# Substitutions in a nanobody designed against flavodoxin

The target was flavodoxin: MHIESPLVASKNQWLHDQVECEFPTKESLEGLALYQRSLSERTLQPLSCSLEKSDDELEHFLVDFHRLTILFSILQSKRWASEAERALIVEFLTQIILAPEHALYVSFSAGEPVGAAMLTYGDDQLLVSDVIYRDKTKLEEIEKYVAELVATVQKESPAPTSILLEA

The starting nanobody, numbered sequentially along its chain, was: QVQLVESGGGMVQPGGSLRLSCAASGFTYRVLELSWVRRAPGKGPEWVSYIDGETGDIDYADSVKGRFTISRDNAKNTLYLQMNSLKPEDTALYYCARLVEDPDDKFKLIWGQGTQVTVSS

This is the structural model for those sequences.
């Protein structure tokens, strides 16, 4: 099944805009291009796991204006194999100016940073994208992490009517 | 390794004040951030305030701005949170935290055990 959402376009445009400044670095532009090439390999599906909080030991932190943006970027870079590619992704993602519509999270286990994700909010929908969790690549394991994250961070908001995962 | 120990929590009536302390010990790498984080009952961690470990820049969550003051004493390796005009919604377990980086650019978030603050009449 082919699923589309305007939140994917919103997230991709928002990320593009992070390097549209008067004097972007060459490395940040190359990082953006590298990120954009990865998008063609991603799929969008409904989240198929229960939103119940697990007994996992994870602590989830909203990335704010702290140095956690750097840590988020380093975790995300592990999606790429080479150190040169990882450095470009870090250069790109550290340009992010935080916005409430695109919440970034870093997850810790016993003080170790083990996961990251981006939550993009729409009217009734939530898009979860840019998910990294340890060295896991199987969709089932990623969905479990995302379900735990969403269950934890959505306690104070009305629940969205649909949750989409871009993996 | 840095070990963090919080103290100064307790029970206080609305409008009261408390001062939290966080003593650090052990070896430390480059300290990127010193912060206070709180966990209210049934909620996830909420950032309260921080000091940038390299610039000294300070910021606060909107909910505590004007009532709380973060500070540090580098000679004692101690972080403080002065909490004034306390409200029932400030009731939480308060942790100090440090984001550190070792020479190999590996990050760790180090937490204390927390100190309980209860604001009720």
């Amino acid at each position: 099944m082919h699923i589309e959402s305007p939140l994917v376009a919103s997230k991709n445009q928002w990320l593009h805009d992070q390097v549209e400044c008067e004097f972007p670095t060459k490395e940040s532009l190359e990082g953006l291009a590298l990120y954009q090439r990865s998008l063609s390999e991603r799929t969008l599906q409904p989240l198929s796991c229960s939103l119940e909080k697990s007994d996992d030991e994870l602590e989830h932190f909203l990335v704010d204006f702290h140095r956690l943006t750097i840590l988020f970027s380093i975790l995300q870079s592990k999606r790429w194999a080479s150190e040169a590619e990882r450095a470009l992704i870090v250069e790109f993602l550290t340009q992010i100016i935080l916005a409430p519509e695109h919440a970034l999270y870093v997850s810790f286990s016993a003080g170790e940073p083990v996961g990251a994700a981006m939550l993009t909010y729409g009217d009734d929908q939530l898009l979860v994208s840019d998910v990294i969790y340890r060295d896991k690549t199987k969709l089932e394991e990623i969905e479990k992490y995302v379900a735990e994250l969403v269950a934890t961070v959505q306690k104070e908001s009305p629940a969205p009517t649909s949750i989409l995962l871009e993996a | 390794q840095v070990q963090l120990v919080e103290s100064g929590g307790g029970m206080v009536q609305p409008g009261g004040s408390l001062r939290l302390s966080c003593a650090a010990s052990g070896f430390t790498y480059r300290v990127l951030e010193l912060s206070w984080v709180r966990r209210a009952p049934g909620k996830g961690p909420e950032w309260v305030s921080y000091i940038d470990g390299e610039t000294g820049d300070i910021d606060y969550a909107d909910s505590v701005k004007g009532r709380f003051t973060i500070s540090r004493d580098n000679a004692k390796n101690t972080l403080y949170l002065q909490m004034n005009s306390l409200k029932p919604e400030d009731t939480a377990l308060y942790y100090c935290a440090r984001l550190v980086e070792d020479p190999d650019d590996k990050f760790k978030l180090i937490w204390g055990q927390g100190t309980q603050v209860t604001v009720s009449s």

All structures and binding effects were computed rather than measured, and may be mistaken.

(1) By the model's reckoning, the L109V variant was a weaker binder than the starting design. Leu109, in the binder's CDR3, had rested against target Phe61 and Phe108 while its backbone hydrogen-bonded to that of target Gly111. The variant could not be placed reliably, but the shorter, β-branched valine may have reached the aromatic rings less well. The starting sequence remained the working design.

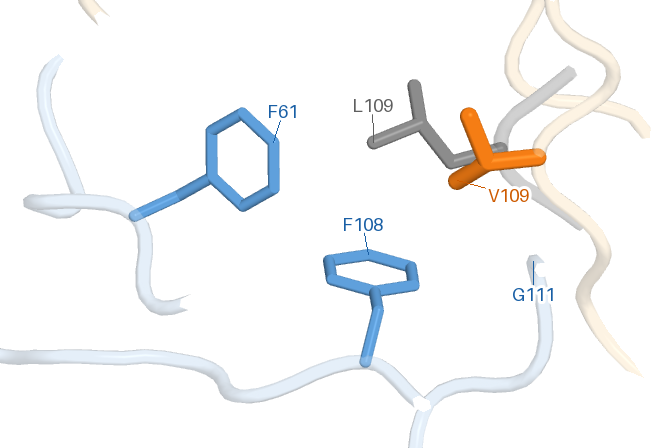
L109V beside target Phe61, Phe108 and Gly111, with the old side chain in gray, the new one in orange and target residues in blue. Dashes in these pictures mark polar contacts in a single prediction; a bond that most other predictions lack is treated as absent in the text.

(2) The next substitution, E54D, made no appreciable difference to predicted binding. Glutamate and aspartate at this CDR2 position each formed a salt bridge with target Arg67, so either length seemed sufficient. Binder Tyr50 lost its contact with target His66, and the substitution was not retained.

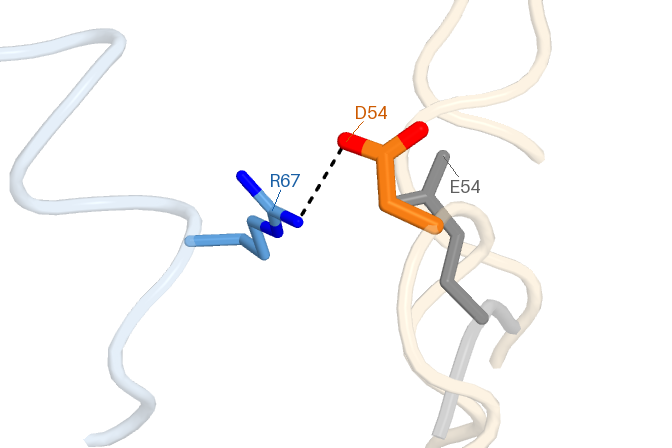
E54D beside target Arg67.

(3) With L32Y and E54R, the binder was expected to hold the target less avidly. In the binder, CDR1 Leu32 had only grazed target Arg67, whereas Glu54 had paired with its charge. No dependable pose emerged. Exchanging a salt bridge for like-charge repulsion was a plausible cause, although the bulkier tyrosine could also have contributed. Both were discarded.

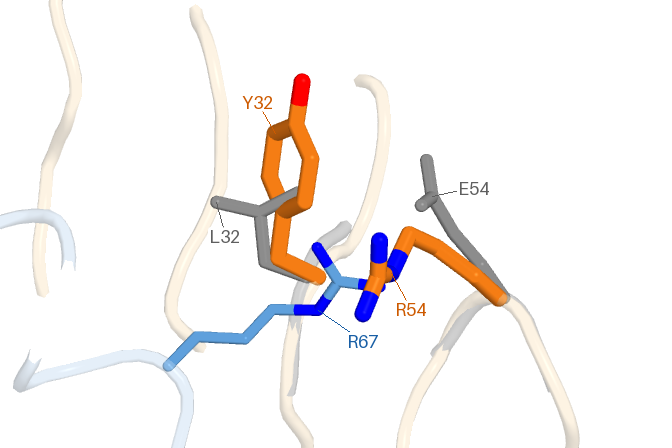
L32Y and E54R near target Arg67, with the variant laid onto the earlier design's pose.

(4) For the binder carrying D52Y and F107I, the computed association was less favorable than for the working design. Binder Asp52, in CDR2, had formed a salt bridge with target Arg67, and Phe107, in CDR3, had covered the target's helical Ile70, Leu71 and Ile74. The variant's placement was uncertain. Removing the charge, shrinking the nonpolar side chain or both might have been responsible, and neither substitution was kept.

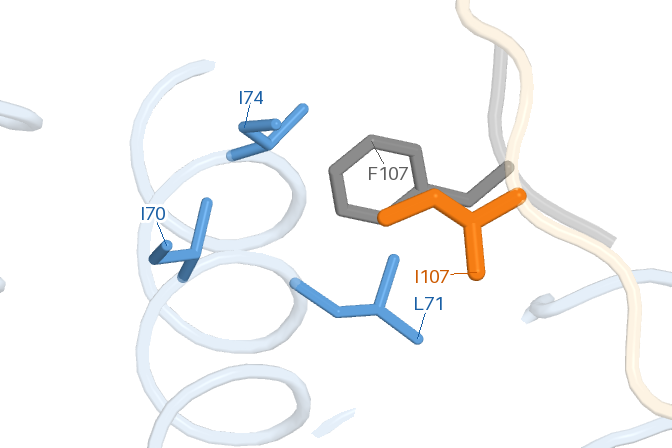
F107I beside target Ile70, Leu71 and Ile74.

(5) As a variant of the working design, E33L was predicted to be a stronger binder. Glu33, in CDR1, had lain against target His66 and hydrogen-bonded to it, whereas leucine leaned on target Arg67. Binder Leu99 also gained contact with target Leu71, while binder Tyr50 parted from target His66. A nonpolar side chain, cheaper to remove from water than a carboxylate, may have more than repaid the lost hydrogen bond. E33L entered the working design.

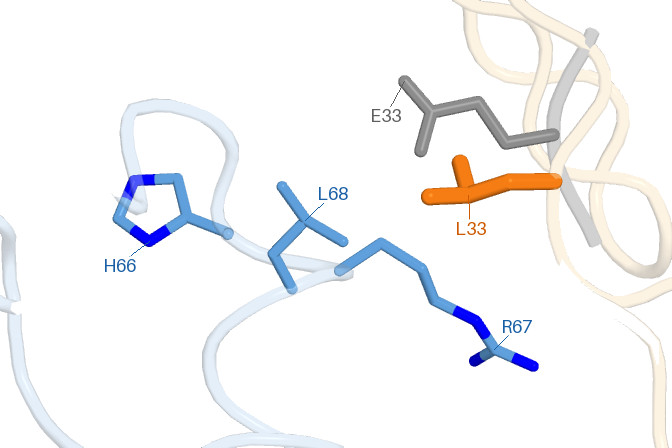
E33L with target His66, Arg67 and Leu68.

(6) When V31I and E54D were applied together, modelled binding strengthened. Neither valine nor isoleucine at CDR1 position 31 touched the target consistently. Binder Asp54 preserved the salt bridge to target Arg67 and also pressed against that residue. Binder Leu32 gained packing against the same arginine as Asp52 lost it, and binder Leu99 left target Leu71. E54D alone had been neutral in an earlier background, and this comparison could not apportion the gain. Both were carried forward.

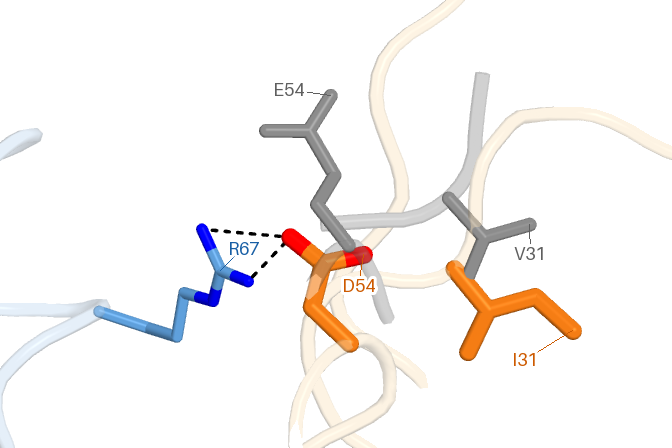
V31I and E54D, shown with target Arg67.

(7) The model judged the L99Y variant a weaker binder than the working design. Leu99, in CDR3, had met target Phe108, but tyrosine lay against target Leu71 instead. The larger ring and its polar hydroxyl perhaps fitted less comfortably between the target's strand and helix. Leucine stayed.

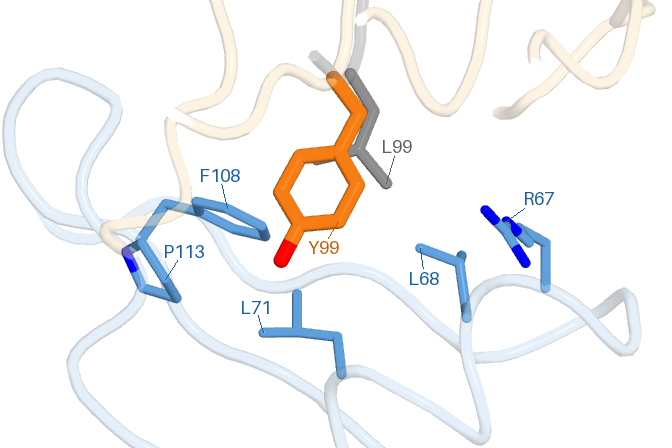
L99Y among target Arg67, Leu68, Leu71, Phe108 and Pro113.

(8) Next came L99F with F107R, a pair that greatly harmed predicted binding. Binder Leu99 had contacted target Phe108, and binder Phe107 had sat on target Leu71 and Ile74. The variant yielded no trustworthy arrangement. Placing a charged arginine on that nonpolar patch was probably costly, but its effect could not be separated from that of the ring at position 99. The pair was rejected.

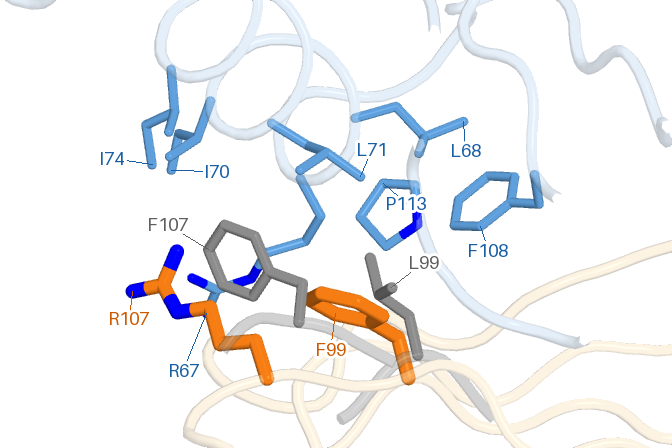
L99F and F107R laid onto the earlier design's pose, near target residues including Ile70, Leu71, Ile74 and Phe108.

(9) With K108Y, the binder was expected to bind much as before. This CDR3 lysine had only brushed target Gly111 and Glu112, and tyrosine did likewise while also skimming target Pro113. Such glancing contact may explain why the side chain mattered little. The working design kept lysine.

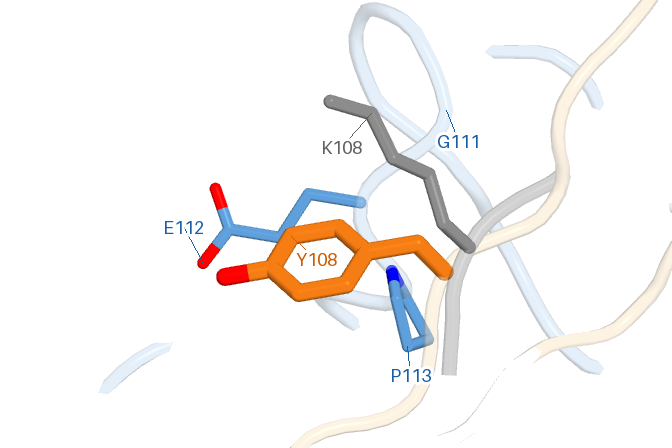
K108Y beside target Gly111, Glu112 and Pro113.

(10) For the binder carrying D54S and L99I, predicted association was disfavored relative to the working design. Serine gave up the salt bridge and packing with target Arg67, while isoleucine lost target Phe108 and scarcely reached target Leu68. Around target Arg67, binder Asp52 gained packing, Leu32 lost it, and the like-charged Arg30 moved away. Either substitution could have accounted for the decline, and neither was adopted.

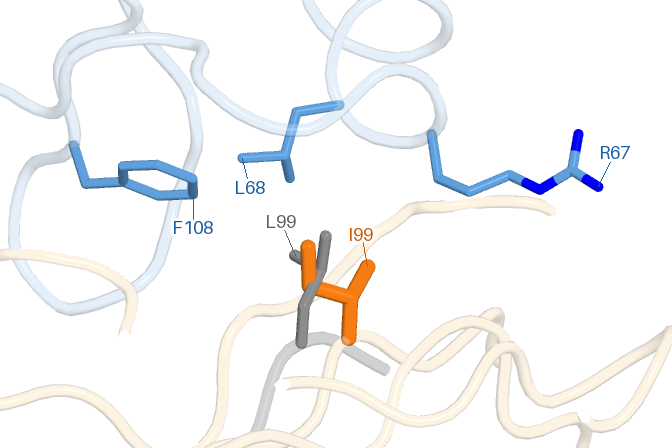
L99I with target Arg67, Leu68 and Phe108.

(11) The L32I variant was computed to be about as effective a binder as the working design. Binder Leu32 had rested on target Arg67, which isoleucine touched only lightly. That packing therefore appeared to contribute little. Leucine was left in place.

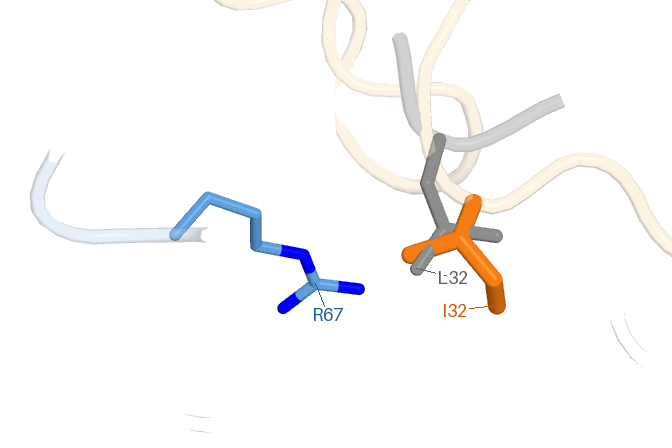
L32I beside target Arg67.

(12) When D54E was applied, modelled binding persisted essentially unchanged. The restored glutamate kept the salt bridge to target Arg67 without aspartate's additional packing. Charge again seemed to matter more than length, which pointed to V31I as the likelier source of the gain in variant 6, although no direct contact explained it. Asp54 remained in the working design.

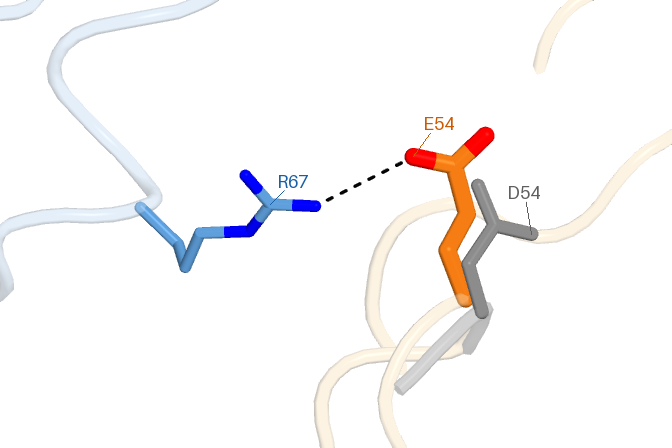
D54E beside target Arg67, with the old binder laid onto the new pose.

(13) By the model's estimate, L109N gave a weaker binder than the working design. Asparagine preserved the backbone hydrogen bond to target Gly111 and the contact with target Phe108, but lost target Phe61. Together with the valine result, this suggested that the site needed both the reach and the nonpolar character of leucine, which was retained.

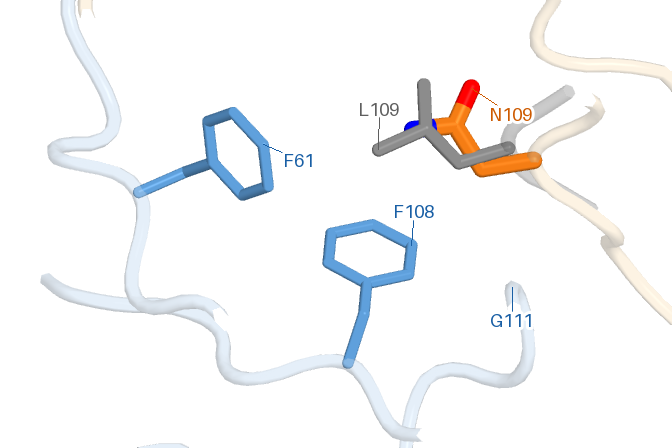
L109N beside target Phe61, Phe108 and Gly111.

(14) The next substitution, F107W, helped predicted binding. In the working design, Phe107 had contacted target Leu71 and Ile74. Tryptophan kept these partners and extended to target Arg67 and Ile70. Its broader indole presumably covered the helix more completely, and the substitution was carried forward.

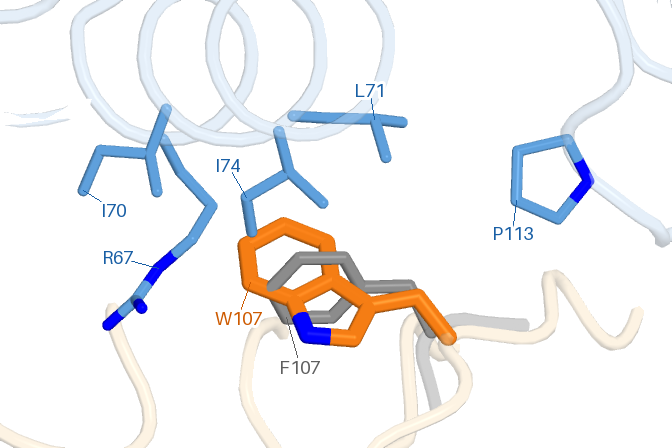
F107W with target Arg67, Ile70, Leu71, Ile74 and Pro113.

(15) With G53L and K106D, the binder was expected to hold the target more avidly. Neither CDR2 position 53 nor CDR3 position 106 engaged the target steadily before or after, so the contacts did not explain the result. Altered loop flexibility or overall charge was conceivable, but neither substitution could be credited alone. Both were kept.

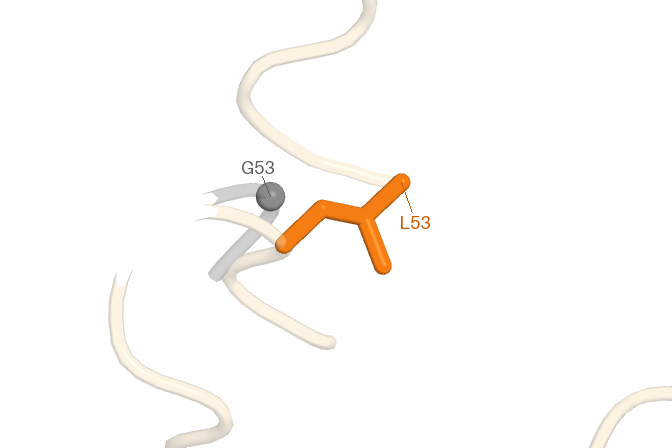
G53L, with no target residue close enough to be drawn.

The best design overall combined V31I, E33L, G53L, E54D, K106D and F107W. It had a confidently modelled interface and was predicted to bind far better than the starting nanobody.

Its sequence was: QVQLVESGGGMVQPGGSLRLSCAASGFTYRILLLSWVRRAPGKGPEWVSYIDLDTGDIDYADSVKGRFTISRDNAKNTLYLQMNSLKPEDTALYYCARLVEDPDDDWKLIWGQGTQVTVSS

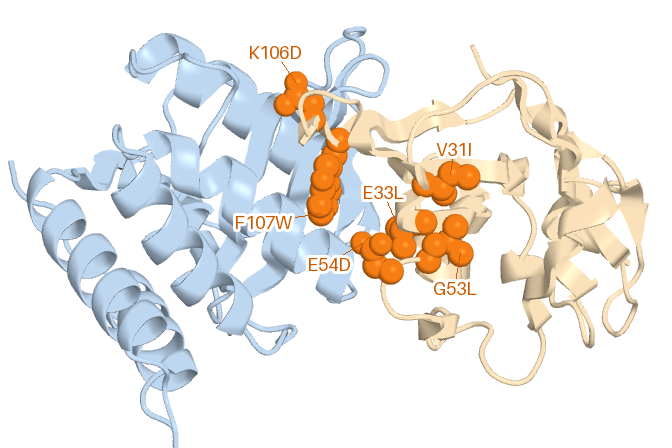
The final complex, with the target in pale blue, the binder in pale orange and side chains that differ from the start as orange spheres.

The predictions favored a binder that covered the target's nonpolar surfaces on both helix and strands. Target Ile70, Leu71 and Ile74 were best served by a large aromatic residue at binder position 107, with tryptophan preferred to phenylalanine. Target Phe61 and Phe108 favored leucine at binder position 109, whose backbone also bonded to target Gly111. The binder's framework supported this region in the final model, with Val37, Pro45, Trp47 and Trp111 around target Phe61 and Arg39 paired with target Glu59, although these positions were never varied.

Around target Arg67, the predictions favored negative charge combined with nonpolar packing. Binder Asp52 and either acidic residue at position 54 supplied the salt bridges, and leucines at positions 33 and 99 supplied packing. Binder positions 32 and 108 tolerated isoleucine and tyrosine, respectively. The clearest choices to avoid were a shorter or polar side chain at 109, tyrosine at 99 and a return to glutamate at 33. Removing the acid at 52 or 54, or the aromatic ring at 107, also appeared unfavorable, though that evidence came only from paired substitutions.